Mutations in a minibinder against a Snodgrassella phage tail protein

The target was a phage tail protein from Snodgrassella, possibly a single domain of it: MDIFNRDWIPDRDMGVEDSSDAVKVIQFGGGVVQLIPLRAGSPLKVYSLAFTRKPATIKAIEDFLNQHTGKRFLWEPPLENRQIIVIHSDKSIKKTGFEDVLSVKFTEVAI

The starting minibinder was: PSRAELRDYAEVMIEGVRRLGIDPRSVLSPEEFRRAAREVRRAAGLPPKSPRLRDPEFVRRAVEIMREILAAQ

The predicted pose of the binder on its target:
């Protein structure tokens, strides 16, 4: 399993969300609601990333992601001191003629 | 920002000022670096000013890395 290059640090304002399937809502009569977690332990995360880097670096990131479309890879989220397994989606690139910006979503997967 | 991000910025600056006919070694003070960055950005069709250039710590670190890159050439 390939590793996302540790030098490719995302922009500081990355978004982090829990997986949308983290809980199941059970509705009882009389408006009573119970929430049941769909996963034991910590929920899997979804990361919304941007990379503002020189064009050659953005090209390298793009090439890696294109080679891993529909494939799992290892990534170390900043400041979490752990390596996780992710897939990517929603990749887009803005070219500016100075620094380029690559936006992408990494979704944590189990196992 | 990380050292790798700062190095990428310094490299873009070196290339950018050279394309404008400016010696990168002549813009290693914070004020000259900011002025040159505004010109490089203007030449690229970007707003000359940016929040990063207003941060003195960002500029100081970028200049240090730019100096290191140039010294290694």
């Amino acid at each position: 399993m390939d590793i996302f290059n540790r030098d490719w640090i995302p922009d500081r304002d990355m978004g982090v969300e829990d997986s949308s399937d983290a809980v199941k809502v059970i509705q009882f009569g009389g408006g009573v609601v119970q929430l049941i977690p769909l996963r034991a332990g910590s929920p899997l995360k979804v990361y919304s990333l941007a990379f503002t880097r020189k064009p050659a670096t953005i090209k390298a990131i793009e090439d890696f992601l294109n080679q891993h479309t529909g494939k799992r890879f290892l990534w170390e989220p900043p400041l979490e001191n752990r390596q996780i397994i992710v897939i990517h989606s929603d990749k887009s690139i803005k070219k500016t003629g100075f620094e380029d910006v690559l936006s992408v979503k990494f979704t944590e997967v189990a196992i | 920002p990380s050292r790798a991000e700062l190095r990428d910025y310094a490299e873009v600056m070196i290339e950018g000022v050279r394309r404008l006919g400016i010696d990168p070694r002549s813009v290693l003070s914070p004020e000259e670096f900011r002025r040159a960055a505004r010109e490089v950005r203007r030449a690229a069709g970007l707003p000359p000013k940016s929040p990063r250039l207003r941060d003195p710590e960002f500029v100081r670190r970028a200049v240090e890395i730019m100096r290191e890159i140039l010294a290694a050439q």

All structures and binding effects described here were predicted by computation, and none was measured.

Round 1 introduced Y9F/A44Y/L46R, and predicted binding deteriorated sharply relative to the template, meaning the best design so far, here the starting one. Binder Tyr9, on the first helix, had rested against target Phe98 and Glu99. Binder Ala44, on the second helix, had grazed target Thr96, Gly97 and Phe98, and the binder's loop residue Leu46 had lain against Thr96 and Phe98. The variant could not be placed reliably on the target. A large ring and a charge may have fitted poorly where aliphatic side chains had been, and the mutations were dropped.

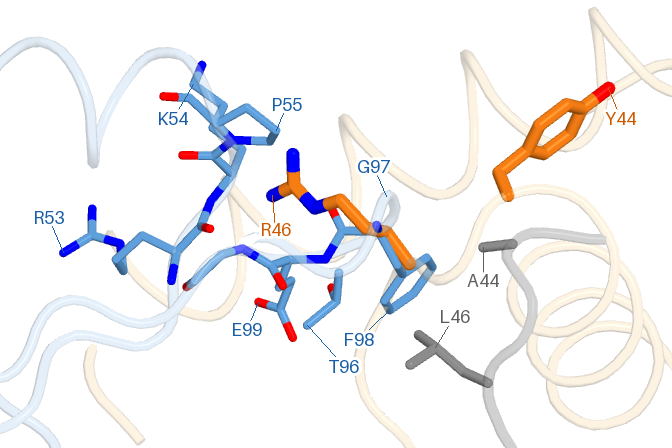
L46R and A44Y laid onto the template's pose near target Thr96, Gly97 and Phe98, with old side chains gray, new ones orange and target residues blue. The close-ups each come from a single predicted structure, whose polar contacts are dashed; the text goes by what most predictions agree on, which may be fewer bonds.

In round 2, the predicted outcome of Y9F/V40L was a gain in binding. Binder Phe9 kept its contacts with target Phe98 and Glu99 without the hydroxyl, and Leu40, on the binder's second helix, met Phe98 as valine had. Binder Met13 now reached that ring too, while Leu46 left it. Binder Arg19 gained a hydrogen bond to the backbone of target Gly97, binder Ala44 settled against target Thr96, and binder Glu5 no longer sat near the like charge of target Asp11. Together the mutations probably made a better hydrophobic pocket for Phe98. This variant became the template.

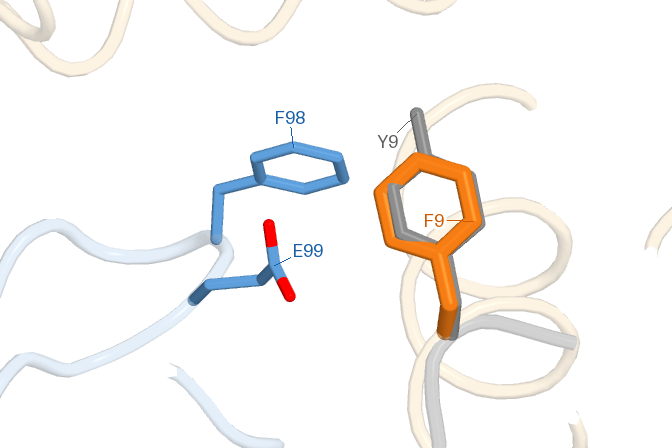
Y9F beside target Phe98 and Glu99.

Round 3 tested R3E/L40V, whose computed effect on binding was unfavorable. Binder position 3, on the first helix, had no lasting contact with the target as either residue, and binder Val40 still touched target Phe98. The shorter side chain may have filled the space less well, but the contacts did not explain the loss. The template was retained.

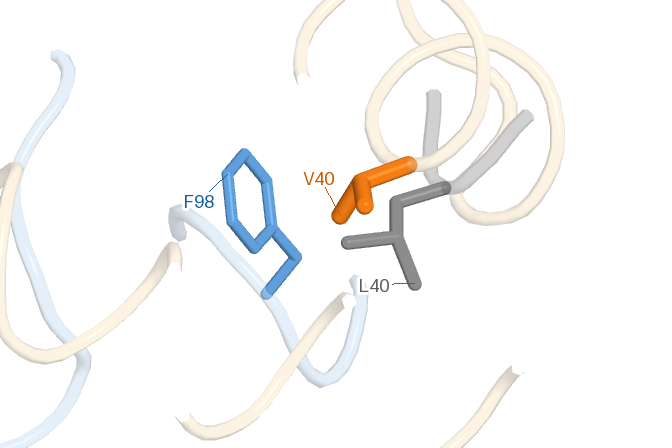
L40V beside target Phe98.

With A4V/F9R/R19Y in place in round 4, modelled binding was far weaker than for the template, and no dependable complex emerged. Along the binder's first helix, Ala4 had brushed target Arg53, Phe9 had lain against target Phe98 and Glu99, and Arg19 had bonded to the backbone of target Gly97. Placing a charge beside Phe98 while removing the arginine that reached Gly97 was plausibly costly. None of the mutations was kept.

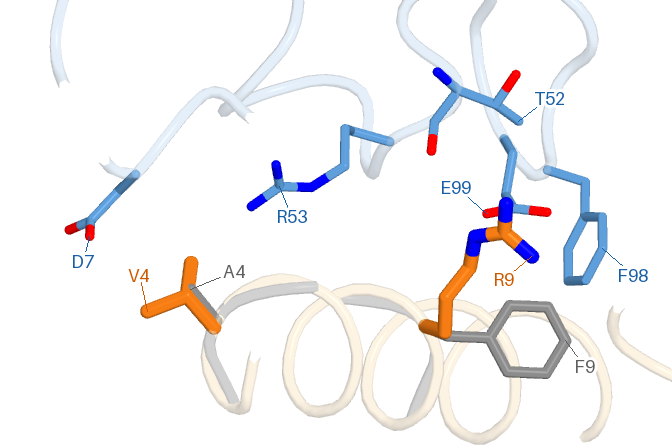
F9R and A4V laid onto the template's pose near target Arg53, Phe98 and Glu99.

Round 5 brought E5P/L40D, and predicted binding deteriorated greatly, leaving the template unchanged. Binder Glu5 had leaned on target Arg53, and binder Leu40 on target Phe98. The variant had no reliable pose, but chemistry suggested that either mutation could do harm: proline lacks the amide hydrogen used in helical bonding, and aspartate is costly to strip of water beside a nonpolar ring.

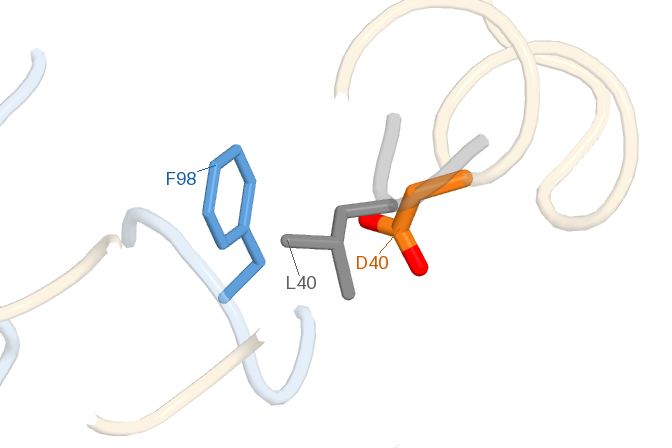
L40D laid onto the template's pose beside target Phe98.

The computed outcome of E11R/M13F in round 6 was a large loss of binding, and the pair was discarded. On the binder's first helix, Glu11 had formed a salt bridge with target Lys54, and Met13 had touched target Phe98. Arginine would be expected to repel the lysine, and a rigid phenyl ring might not fit where flexible methionine did. The modelled complex was too uncertain to confirm either idea.

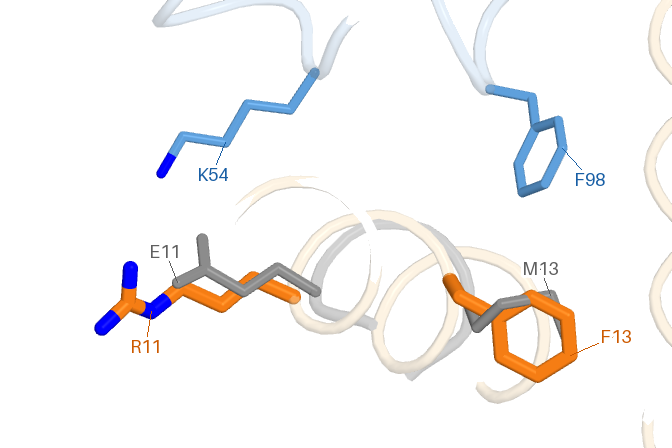
E11R and M13F laid onto the template's pose near target Lys54 and Phe98.

For E5R/V12L, in round 7, the predicted effect on binding was strongly unfavorable, and the template stood. Binder Glu5 had contacted target Arg53, while Val12, on the same helix, had fitted against both target Lys54 and Phe98. No trustworthy arrangement was found for the variant. Repulsion between the arginines and crowding by the longer leucine were both possible causes.

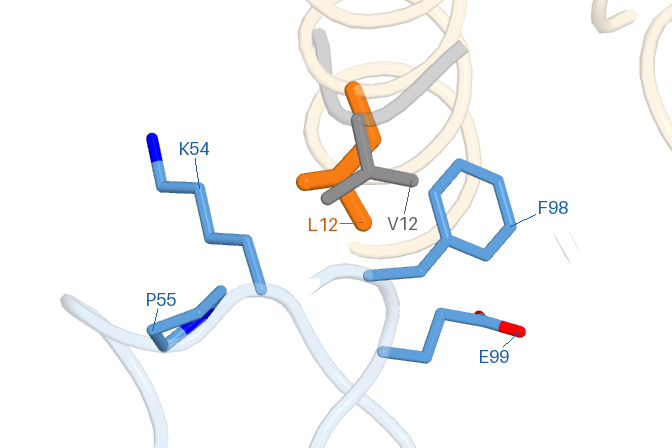
V12L with target Lys54, Pro55, Phe98 and Glu99.

With S2V/F9N in round 8, binding was predicted to be much weaker than for the template, and the binder found no settled position. Ser2, in the binder's opening loop, had only skimmed target Ile9, whereas binder Phe9 had pressed against target Phe98 and Glu99. Exchanging that ring for a small polar amide seemed the likelier cause, though it was not tested alone. Both mutations were dropped.

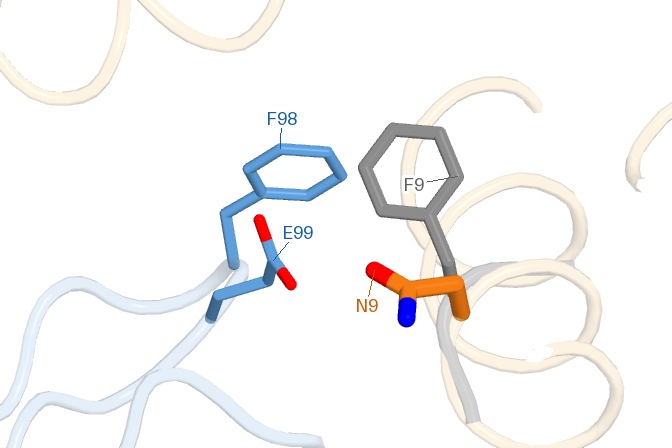
F9N laid onto the template's pose near target Phe98 and Glu99.

Round 9 combined R41Y/P51A/R52Q, and modelled binding fell steeply relative to the template, which was kept. Arg41, on the binder's second helix, had lain against target Phe98. In the following loop, binder Pro51 had made no stable contact, and binder Arg52 had paired with target Glu99. The new contacts could not be determined, but removing positive charge near that glutamate may have contributed.

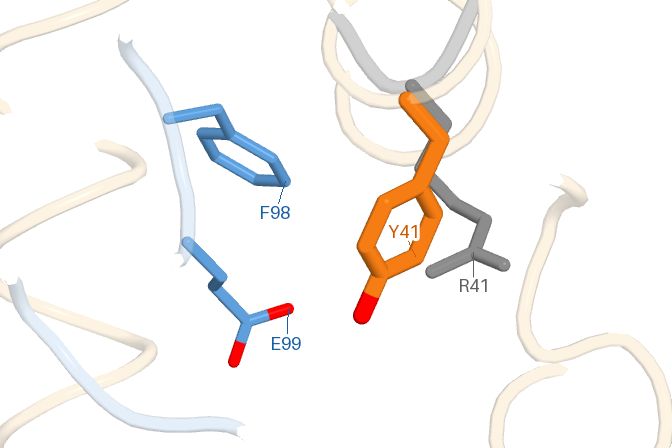
R41Y laid onto the template's pose near target Phe98 and Glu99.

In round 10, the predicted outcome of F9W/L40F was a large loss of binding, without a credible bound structure. Binder Phe9 and Leu40 had approached target Phe98 from different helices, and both were now enlarged. Since both remained hydrophobic, the result suggested an overfilled pocket. The variant was set aside.

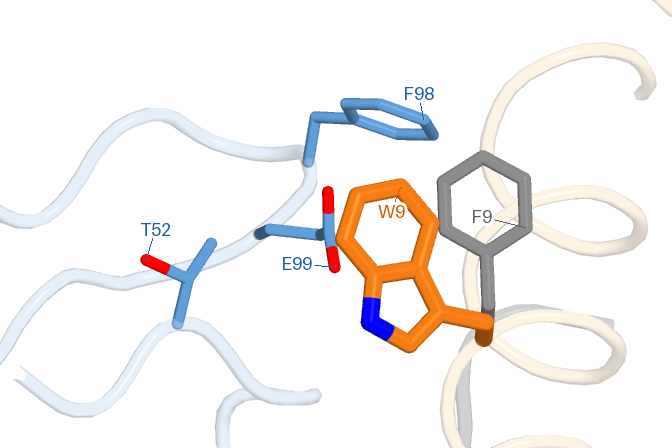
F9W laid onto the template's pose near target Thr52, Phe98 and Glu99.

Round 11 introduced L6V/K49E/P51A, whose computed effect on binding was strongly favorable. Binder positions 6, in the first helix, and 49, in the loop, had no persistent target contact before or after. Binder Ala51, unlike proline, rested against target Arg12. Binder Arg52 switched its salt bridge from target Glu99 to target Asp11, binder Arg41 took up Glu99, and binder Ala4 gained a backbone hydrogen bond to target Arg53. Removing proline may have let the loop rearrange, although the other mutations could have helped indirectly, and P51A had not rescued round 9, where both binder arginines were replaced. This variant became the template.

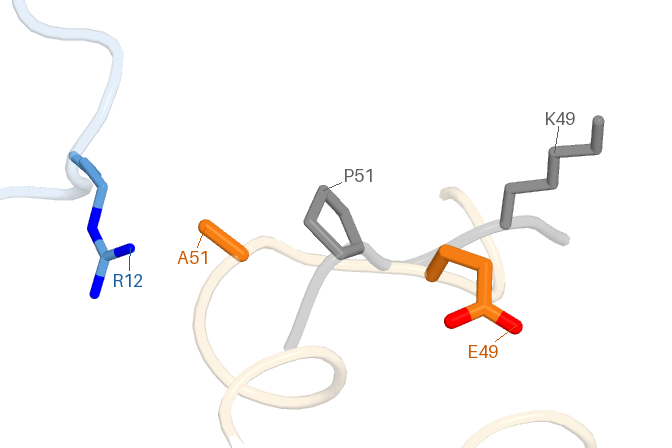
P51A and K49E with target Arg12.

With R3E/R41K in place in round 12, predicted binding was stronger than for the template, and both mutations were carried forward. Binder Lys41 did what arginine had done, touching target Phe98 and pairing with target Glu99. Binder Glu3 made no steady contact, and a salt bridge between binder Asp55 and target Arg12 disappeared, so the contacts left the gain unexplained. Because R3E had now accompanied both a gain and a loss, L40V looked the more probable liability in round 3.

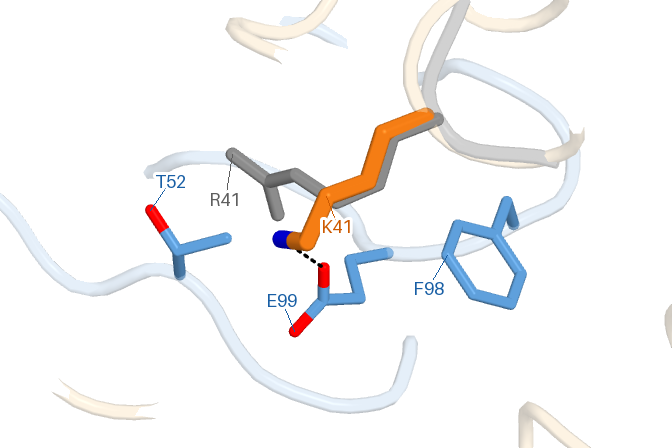
R41K with target Thr52, Phe98 and Glu99.

Round 13 tested E5Y/D8V, and computed binding deteriorated severely, with no well-defined complex. Binder Glu5 had by now been resting on target Ile9. Binder Asp8, on the same helix, had formed salt bridges with target Arg53 and Lys54 and a hydrogen bond with target Thr57. Valine could supply none of these polar interactions, a plausible reason for the loss, although the tyrosine may have added to it. Neither was retained.

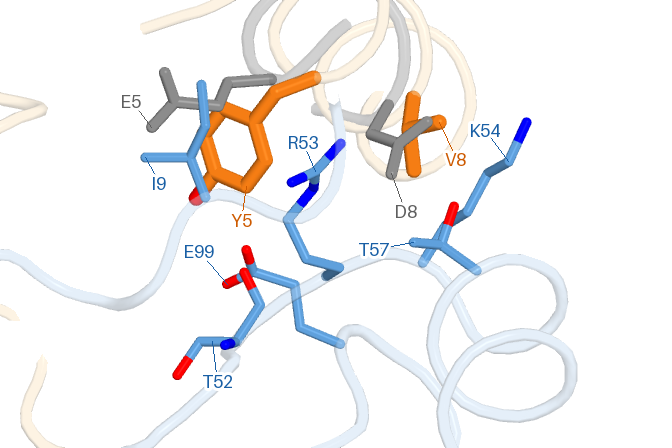
D8V and E5Y laid onto the template's pose near target Ile9, Arg53, Lys54 and Thr57.

The predicted outcome of V12A/R19A/R52K in round 14 was a loss of binding, so the template stayed. Binder Ala12 still touched target Phe98 but no longer reached target Lys54, and binder Ala19 gave up the hydrogen bond to target Gly97. Binder Lys52 kept arginine's hydrogen bond to the backbone of target Thr52 and avoided the like charge of target Arg53, but lost the bond to the backbone of target Ile9 and the salt bridge to target Asp11. Arginine's broad guanidinium group can engage several partners at once, which lysine apparently could not do here.

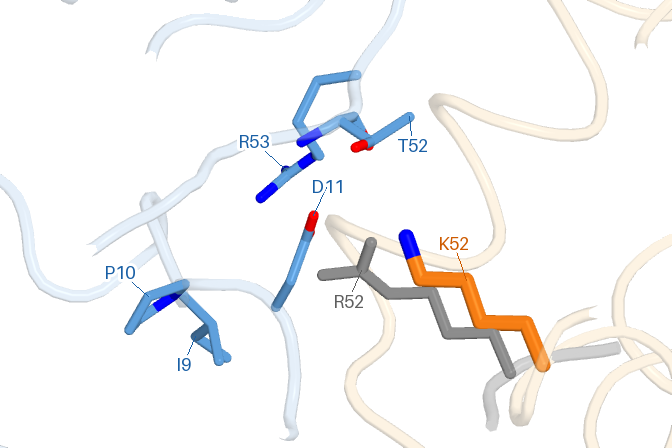
R52K with target Ile9, Asp11, Thr52 and Arg53.

Round 15 paired the mutations V12A/L40I, with a modelled effect that was very unfavorable for binding. Binder Ala12 again lost target Lys54, while binder Ile40 remained against target Phe98. Binder Ala4 lost its bond to target Arg53, which binder Asp8 now leaned on, binder Ala44 left target Thr96, and target Glu99 passed from binder Lys41 to Arg52. The loss exceeded that of round 14, which shared V12A, hinting that β-branched isoleucine disturbed the seating of the second helix. The pair was rejected.

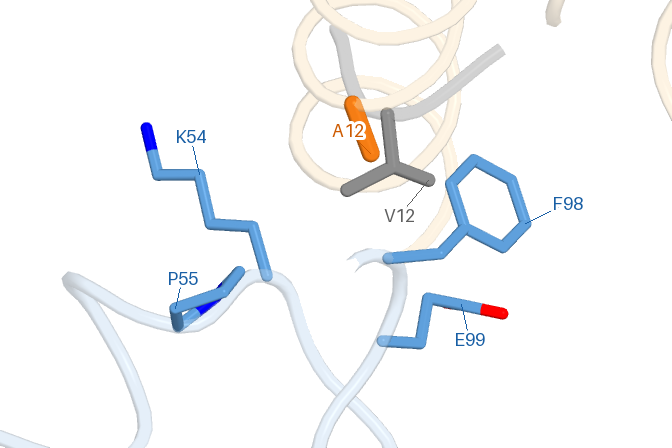
V12A with target Lys54, Pro55, Phe98 and Glu99.

With A4P/E5Q in round 16, computed binding was far weaker than for the template, which was again retained. Binder Ala4 had contacted target Asp7 and made a backbone hydrogen bond to target Arg53, whereas proline merely grazed both. Binder Gln5 lay against Arg53 instead of target Ile9. Farther away, binder Gly45 lost its backbone bond to target Lys94, binder Ala51 left target Arg12, and target Glu99 again traded binder Lys41 for Arg52. Such scattered changes suggested that altering the start of the helix had shifted the whole binder.

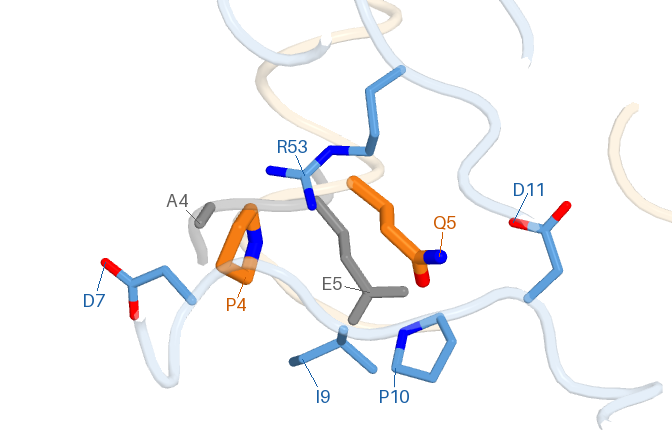
E5Q and A4P with target Asp7, Ile9 and Arg53.

Round 17 introduced V12W/M13Q, and predicted binding dropped far below the template's. Binder Val12 and Met13 had both bordered target Phe98, with Val12 also meeting target Lys54. The variant could not be positioned with confidence and was discarded. Tryptophan was perhaps too bulky, in line with the leucine variant of round 7, and glutamine too polar to stand in for methionine.

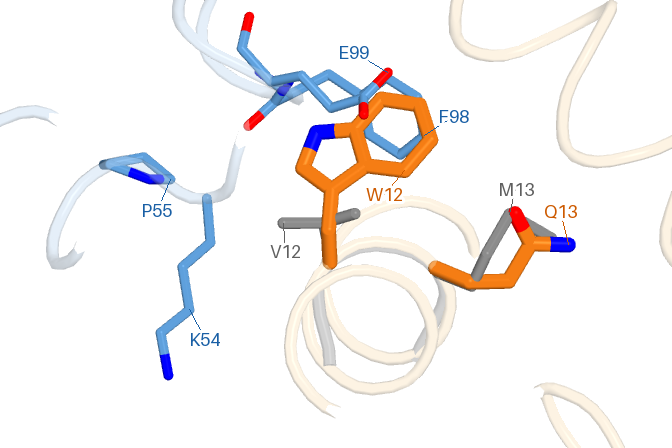
V12W and M13Q laid onto the template's pose near target Lys54 and Phe98.

In round 18, the computed outcome of E11D/A51K was a large loss of binding, and neither mutation was adopted. Binder Asp11 preserved the salt bridge to target Lys54 and also nestled against it. Binder Lys51, however, lost alanine's contact with target Arg12, and neighboring binder Arg52 abandoned target Ile9, Asp11 and Thr52 for Glu99. Repulsion between the new lysine and target Arg12 may have displaced the loop, though a cost from the shorter acid could not be excluded.

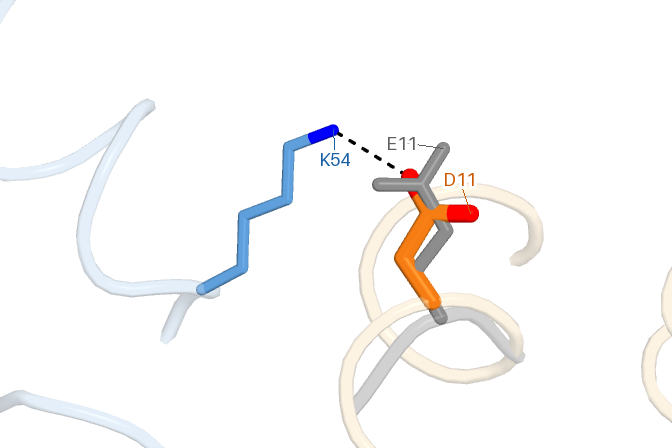
E11D beside target Lys54.

Round 19 tested L40I/K41L, whose predicted effect on binding was strongly unfavorable, with no reliable placement on the target. Binder Leu40 and Lys41 had both flanked target Phe98, and Lys41 had also paired with target Glu99. Leucine could not form that salt bridge, and isoleucine may have been the poor fit suspected in round 15. The template was unchanged.

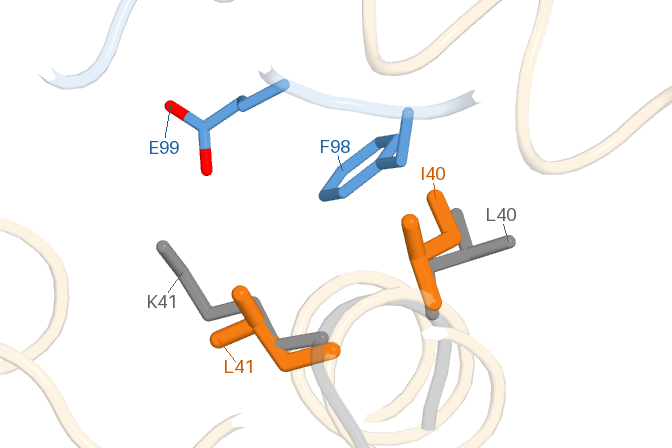
K41L and L40I laid onto the template's pose near target Phe98 and Glu99.

The best design overall came from round 12 and carried R3E/L6V/Y9F/V40L/R41K/K49E/P51A. It was predicted to bind far better than the starting design, through a confidently modelled interface. Its sequence was: PSEAEVRDFAEVMIEGVRRLGIDPRSVLSPEEFRRAARELKRAAGLPPESARLRDPEFVRRAVEIMREILAAQ

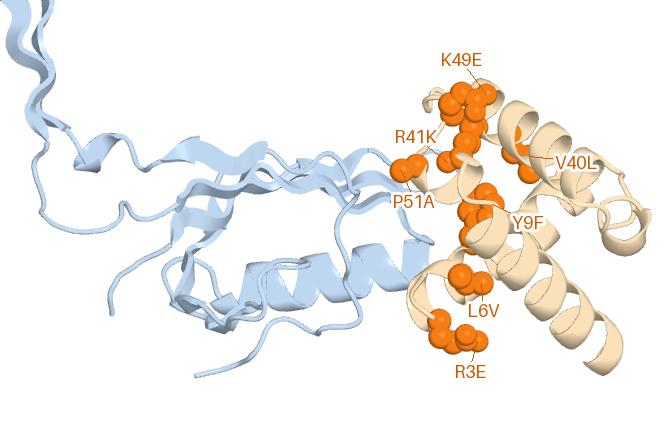
The whole final complex, with the target pale blue, the binder pale orange and side chains that differ from the start as orange spheres.

The predictions favored, above all, a closely fitted hydrophobic pocket for target Phe98, built from binder Phe9, Val12, Met13 and Leu40. Around it they favored complementary charges: acids at binder positions 8 and 11 facing the target's Arg53 and Lys54 patch, a lysine or arginine at binder position 41 for target Glu99, and binder Arg52 for target Asp11 and the nearby backbone. Binder Arg19 supplied a hydrogen bond to target Gly97, while alanines at binder positions 4, 44 and 51 appeared to allow close approach at the edges.

Because mutations always came in groups, these preferences remained inferences. On that footing, the predictions argued against adding bulk or polarity to the pocket, shortening binder Val12, or placing a β-branched residue at binder position 40. They also argued against removing or reversing the paired charges, introducing proline at binder position 4 or 5, and putting a positive charge at binder position 51, beside target Arg12.